Client: The target is a DUF4286 family protein from Actinomycetes, with this sequence: MNTAARWLLVVDVTVEESVEDDWNRWYDEVHLPEIAGCPGFVSGERYVSAAGGGRRYLSLYEIDDPAVLDGAEFRRRRGWSRFAPHVQATVRVYGRRAESGTEERAESGAGRAEARS

The starting nanobody, numbered sequentially along its chain, is: QVQLVESGGGLVQTGDSLRLSCAASGRTEDIDMMGWFRQAPGKERELVAAIRLEDGRTYYADFAKGRFTISRDNAKNMLYLRMSSLKPEDTAVYYCAAILFVLFDYEIKMKIYWGQGTQVTVSS

Predicted complex (target, then binder):
Amino acid sequence: MNTAARWLLVVDVTVEESVEDDWNRWYDEVHLPEIAGCPGFVSGERYVSAAGGGRRYLSLYEIDDPAVLDGAEFRRRRGWSRFAPHVQATVRVYGRRAESGTEERAESGAGRAEARS
Amino acid sequence: QVQLVESGGGLVQTGDSLRLSCAASGRTEDIDMMGWFRQAPGKERELVAAIRLEDGRTYYADFAKGRFTISRDNAKNMLYLRMSSLKPEDTAVYYCAAILFVLFDYEIKMKIYWGQGTQVTVSS
């Protein structure tokens, strides 16, 4: 995929150790492919923290637009299945912090407070 | 808000069958998935079976496959669990659960609503 996505869906998860192996197997074999295959999803990758015990998992999905989260296919595929009571997650959209700061016109020129003493 | 009320539990003997019922009320149109979980004394709550409301896809724990059947009556907002060939190790409190997802301010949150539970006791 050669097109850089403007948006990320970021999933940050902890899971109870008792189901962790089964949860990872399900996530890798079923959930990740299903979510990444939803309309408007460009890619999906999973990461795990380097820390021992109490590992955190991160899924990063490149998406075309936050509106994909209201799409029927995503709503059908989202969630934690049978693992829901064992999971704590933050699921949030991030916008690319690209050149927005570089577009700052000299708007700050007259508004700079440094000379106000 | 979703309210869940289980019924149908009781004392039965090994080999018996039993049907649990769960009545859902409140804002039930937003429910994504419903399920049955159980908890025996000193053990963690575990999945028994679940059903996805949109397409009826079902999930079963290994111990339930071939013995238990989850079903839903959409018109009545009822969830059922038919349990057959019951064993003493099936003794537990059985809970109905409803899972919803809320998208707000670019964040998705999961909400789980639980019933009070219904006791199932299977004697030898």

Consultant: All structures and binding effects here are computed, not measured, so they may be mistaken.

Client: The first candidate is D32H/Y59D. The binder's D32 in CDR1 grazes target R75 and R78, and Y59 in CDR2 grazes target S81. How does it fare?

Consultant: Predicted binding is greatly reduced, and no reliable placement on the target emerges. Losing a negative charge near arginines could matter, but neither mutation can be blamed separately.

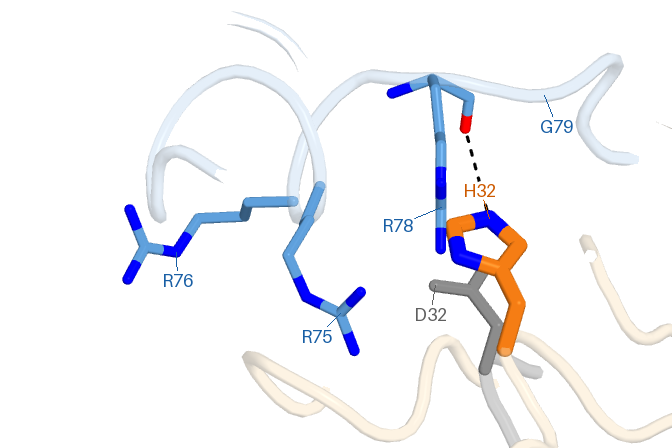
D32H near target R75, R76, R78 and G79, with the old side chain gray, the new one orange and target residues blue. Each close-up shows one of several predicted models, with close polar atoms joined by dashes; the text follows the consensus of the predictions, so the two can differ.

Client: What about R52Y in CDR2? The arginine rests against target R76 and hydrogen-bonds to the backbone of R75 and R76.

Consultant: It comes out ahead in the prediction and becomes the baseline. Y52 only brushes target S81, but the binder's E54 switches its salt bridge from R76 to R75, and its R57 now lies against R76, hydrogen-bonding to that backbone. Binder I108 loses contact with target L69. Removing a positive charge beside an arginine-rich loop may outweigh the lost contacts.

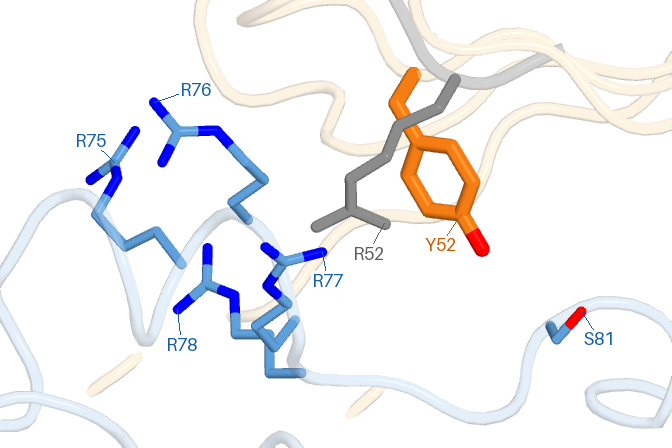
R52Y beside target R75 through R78 and S81.

Client: In CDR3, E107 lies along target R92 and forms a salt bridge with it. What does E107F do?

Consultant: It brings a large predicted loss, leaving the binding geometry uncertain. Phenylalanine cannot pair with arginine's charge, so the missing salt bridge is a likely cause.

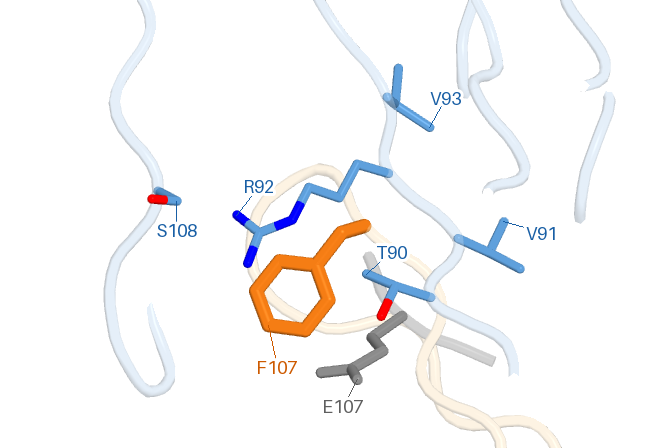
E107F with target T90, V91, R92 and V93.

Client: In this baseline, the binder's D32 forms a salt bridge with target R78. And if it becomes tyrosine, D32Y?

Consultant: That falls far behind in the prediction, without a dependable docked structure. Both candidates that replace D32 fare badly, suggesting that a small acidic residue suits this spot.

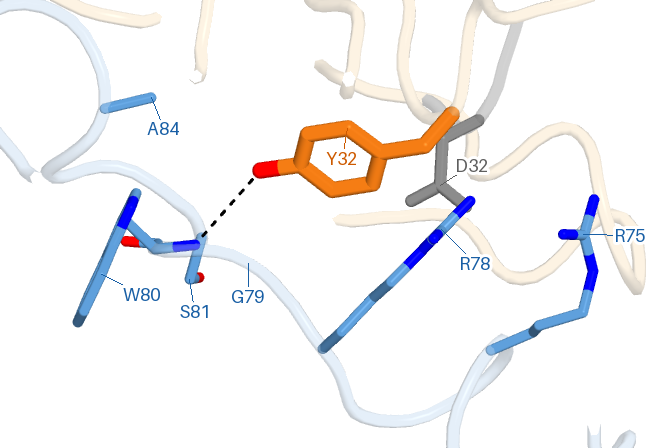
D32Y near target R75, R78, G79, W80 and S81.

Client: Next is E54I/I108L. E54 in CDR2 pairs with target R75. I108 in CDR3 contacts target F74 and V91, with a backbone hydrogen bond to V91.

Consultant: Predicted affinity is higher, and both mutations join the baseline. I54 settles against target R76, while the binder's R57 stops leaning on it. L108 keeps the contacts isoleucine had. Leucine may fit that hydrophobic patch better, or I54 may suit the nonpolar stem of the arginine, but the credit cannot be divided.

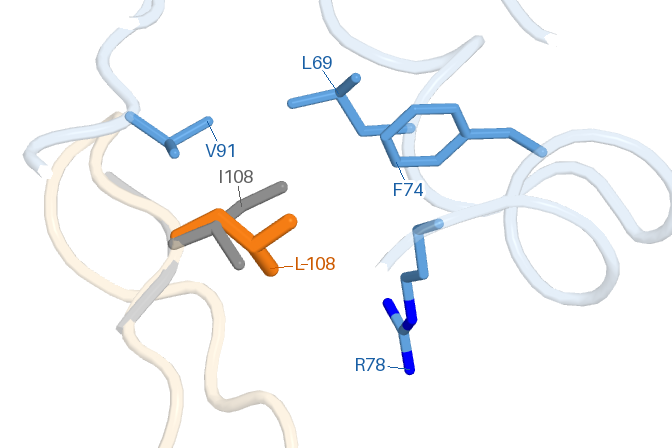
I108L among target L69, F74, R78 and V91.

Client: M110 in CDR3 sits against target W80 and A84. How does M110F compare?

Consultant: Predicted binding is sharply reduced. F110 touches the same residues, so the contacts don't explain it. Perhaps a rigid ring fits less comfortably than flexible methionine.

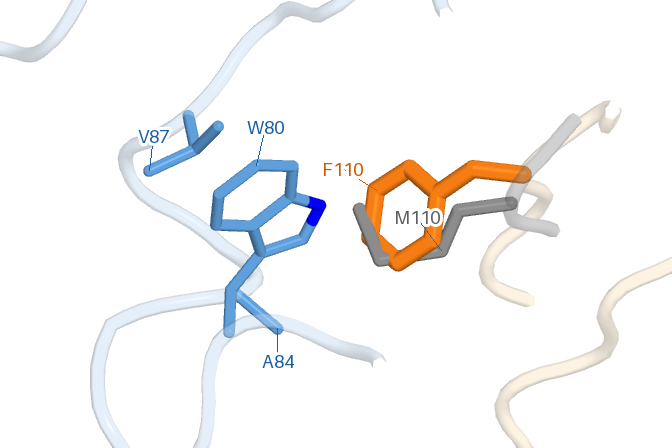
M110F beside target W80, A84 and V87.

Client: D105, also in CDR3, has no lasting contact with the target. What happens with D105G?

Consultant: The candidate comes out behind in the prediction. Glycine makes no lasting contact either, so the effect is probably indirect, perhaps a floppier loop or the loss of a helpful negative charge.

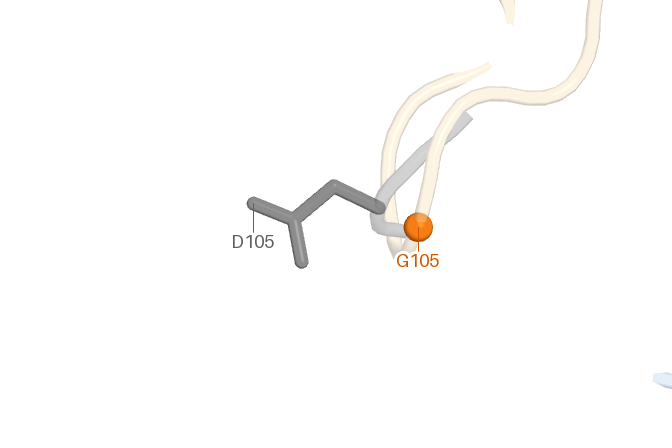
D105G, with no target residue close enough to be drawn.

Client: And M33E in CDR1, where the methionine just skims target S81?

Consultant: That is a predicted gain, and it enters the baseline. E33 has no steady partner on the target, but binder Y59 now rests on S81, and binder R57 no longer holds its charge close to target R76. The benefit may come from these adjustments, or from extra negative charge facing a positive surface.

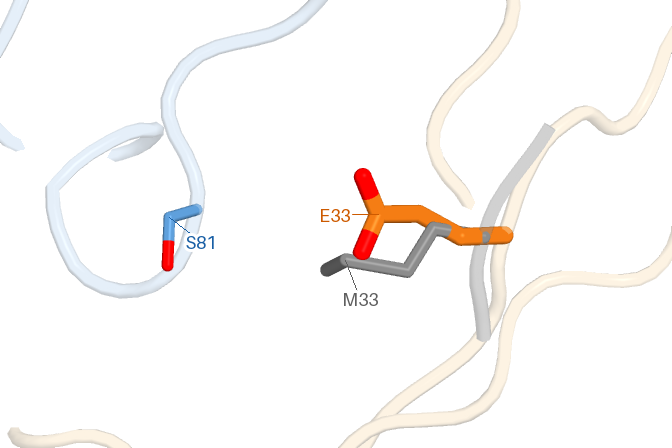
M33E near target S81.

Client: Y106 in CDR3 contacts target P66 and V93, and its backbone hydrogen-bonds to that of V93. What about Y106F?

Consultant: Predicted binding is essentially unchanged, so the baseline keeps tyrosine. F106 preserves all those interactions, which suggests the ring and backbone do the work and the hydroxyl adds little.

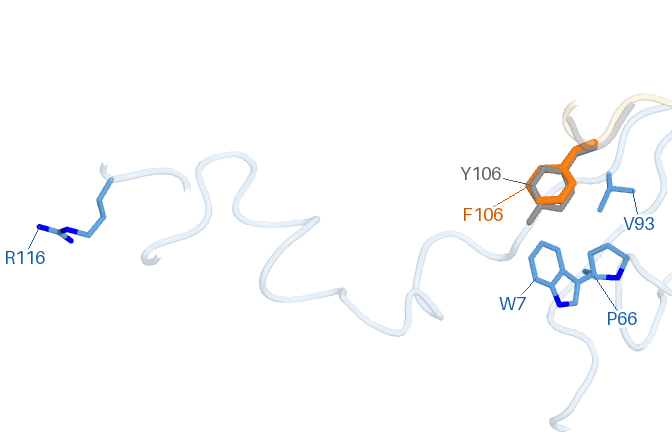
Y106F with target W7, P66, V93 and R116.

Client: Take L108P. The leucine nestles against target F74 and V91 and shares a backbone hydrogen bond with V91.

Consultant: Predicted affinity is much lower, and the nanobody finds no convincing position. Proline lacks a backbone NH and restricts the chain's shape, so it probably disrupts the pairing with the target's strand.

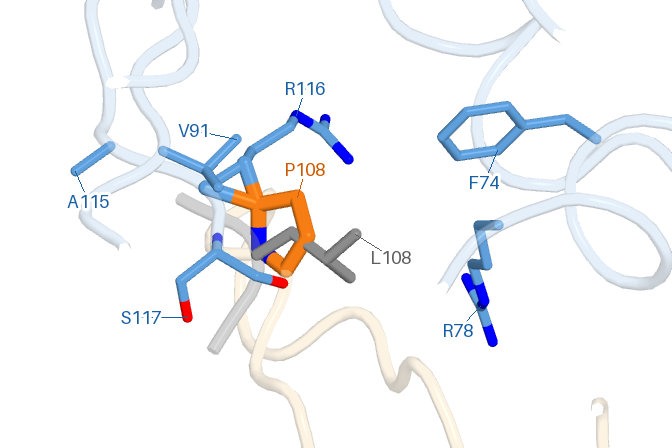
L108P near target F74, R78 and V91.

Client: How about Y52L/L108G? Y52 lightly touches target R76 and S81, while L108 has those same contacts with F74 and V91.

Consultant: The pair is a large predicted loss. L52 still grazes R76. G108 keeps the backbone bond but loses the side-chain contacts with F74 and V91. Binder F101 trades target G79 for V91, and framework E44 loses a hydrogen bond to target S18. Uncovering the hydrophobic patch is a plausible cause, though Y52L may contribute.

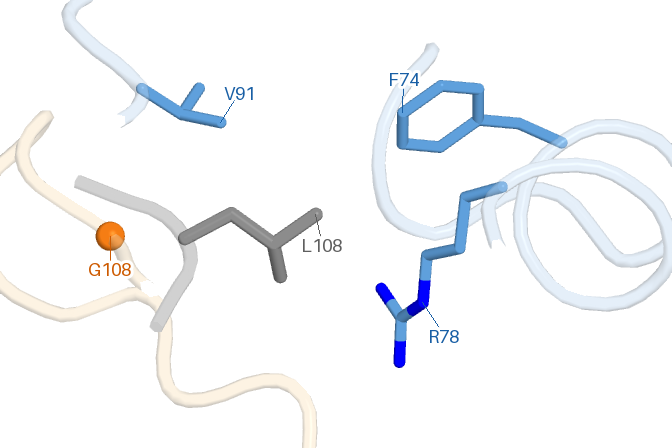
L108G with target F74, R78 and V91.

Client: In the present baseline, M110 leans on target W80. What does M110Y give?

Consultant: It lands far behind in the prediction. Y110 still contacts W80. Binder Y106 gains contact with target W7 and binder D55 with target R76, while binder R57 moves near R76's like charge. With both aromatic replacements faring badly, this site seems to prefer a slimmer, flexible side chain.

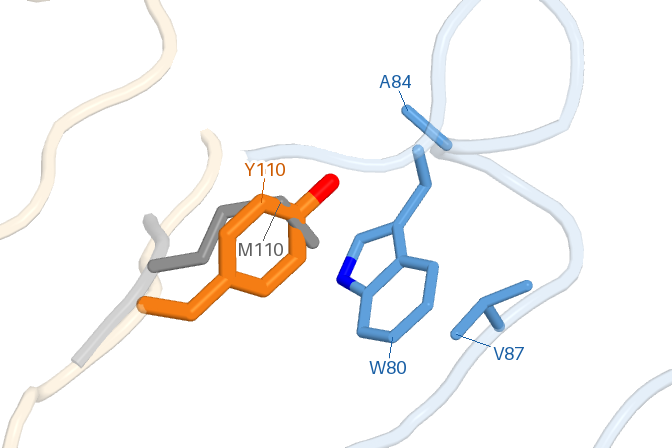
M110Y beside target W80, A84 and V87.

Client: Consider D55Q/E107Q. D55 in CDR2 forms a salt bridge with target R76, and E107 has its bridge to target R92.

Consultant: Predicted binding is heavily reduced, and the nanobody shifts on the target. Q55 lies against R76 and hydrogen-bonds to its backbone, and Q107 still touches R92, but both salt bridges are gone. New contacts from binder E33 to target S81 and binder F101 to target W80 don't compensate. Charge probably matters, consistent with E107F, though the share belonging to D55Q is unknown.

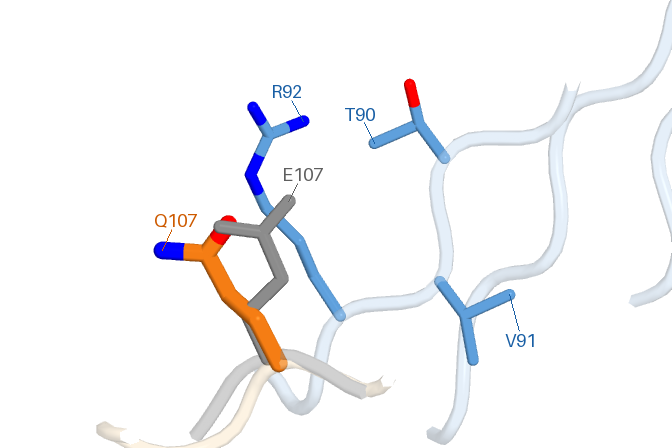
E107Q alongside target T90, V91 and R92.

Client: I99 in CDR3 makes only glancing contact with target A84. What about I99K?

Consultant: Predicted affinity is far lower, with no trustworthy arrangement of the complex. Isoleucine may support the binder's own loop, and lysine also adds positive charge toward an already positive surface.

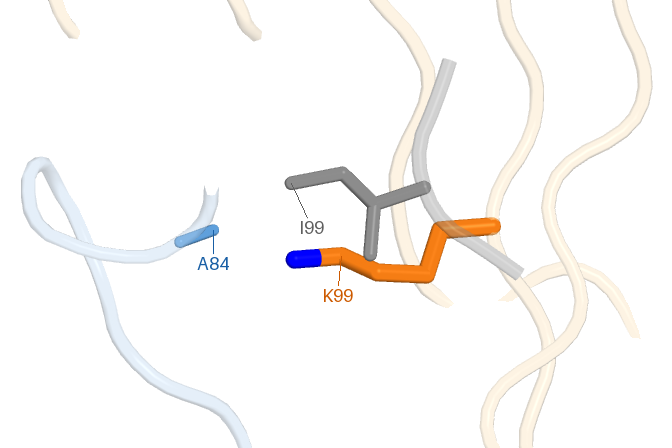
I99K near target A84.

Client: What does D105G do now that the baseline includes M33E? D105 still has no steady target contact.

Consultant: This time the predicted loss is large. G105 also has no stable contact, but binder L103 loses hold of target L69, and binder R57 approaches the like charge of target R76. That fits an indirect role for the aspartate, perhaps in shaping CDR3.

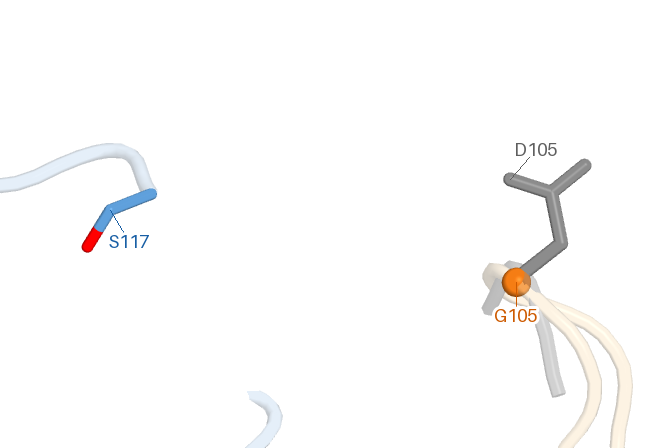
D105G near target S117.

Client: Which design is best overall?

Consultant: The one carrying M33E/R52Y/E54I/I108L. It comes out far ahead of the start in the prediction, with a confidently modelled interface.

Its sequence is: QVQLVESGGGLVQTGDSLRLSCAASGRTEDIDEMGWFRQAPGKERELVAAIYLIDGRTYYADFAKGRFTISRDNAKNMLYLRMSSLKPEDTAVYYCAAILFVLFDYELKMKIYWGQGTQVTVSS

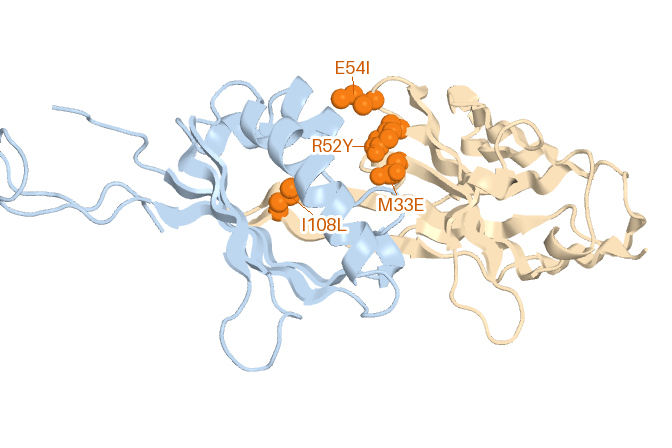
The final complex, with the target pale blue, the binder pale orange and side chains that differ from the start as orange spheres.

Client: So what does this target want from a binder?

Consultant: The predictions favor a CDR3 that pairs its backbone with target V91 and V93, through binder positions 108 and 106. They favor an aromatic ring at 106 against P66 and V93, leucine or a similar aliphatic residue at 108 against F74 and V91, and flexible methionine at 110 against W80. Binder F101, L103 and I112 add nonpolar contact, and framework F37 and W114 cover target P85, though these positions go untested.

The target's arginines favor acidic partners: binder E107 for R92, D32 for R78 and possibly D55 for R76. Not every salt bridge is needed, since the best design has isoleucine at 54. Tyrosine is preferred over arginine at 52, and glutamate over methionine at 33.

The predictions argue against lysine at 99, aromatic rings at 110, proline and probably glycine at 108, and neutral residues at 32 or 107. They also favor keeping D105, which seems to matter even without a steady hold on the target.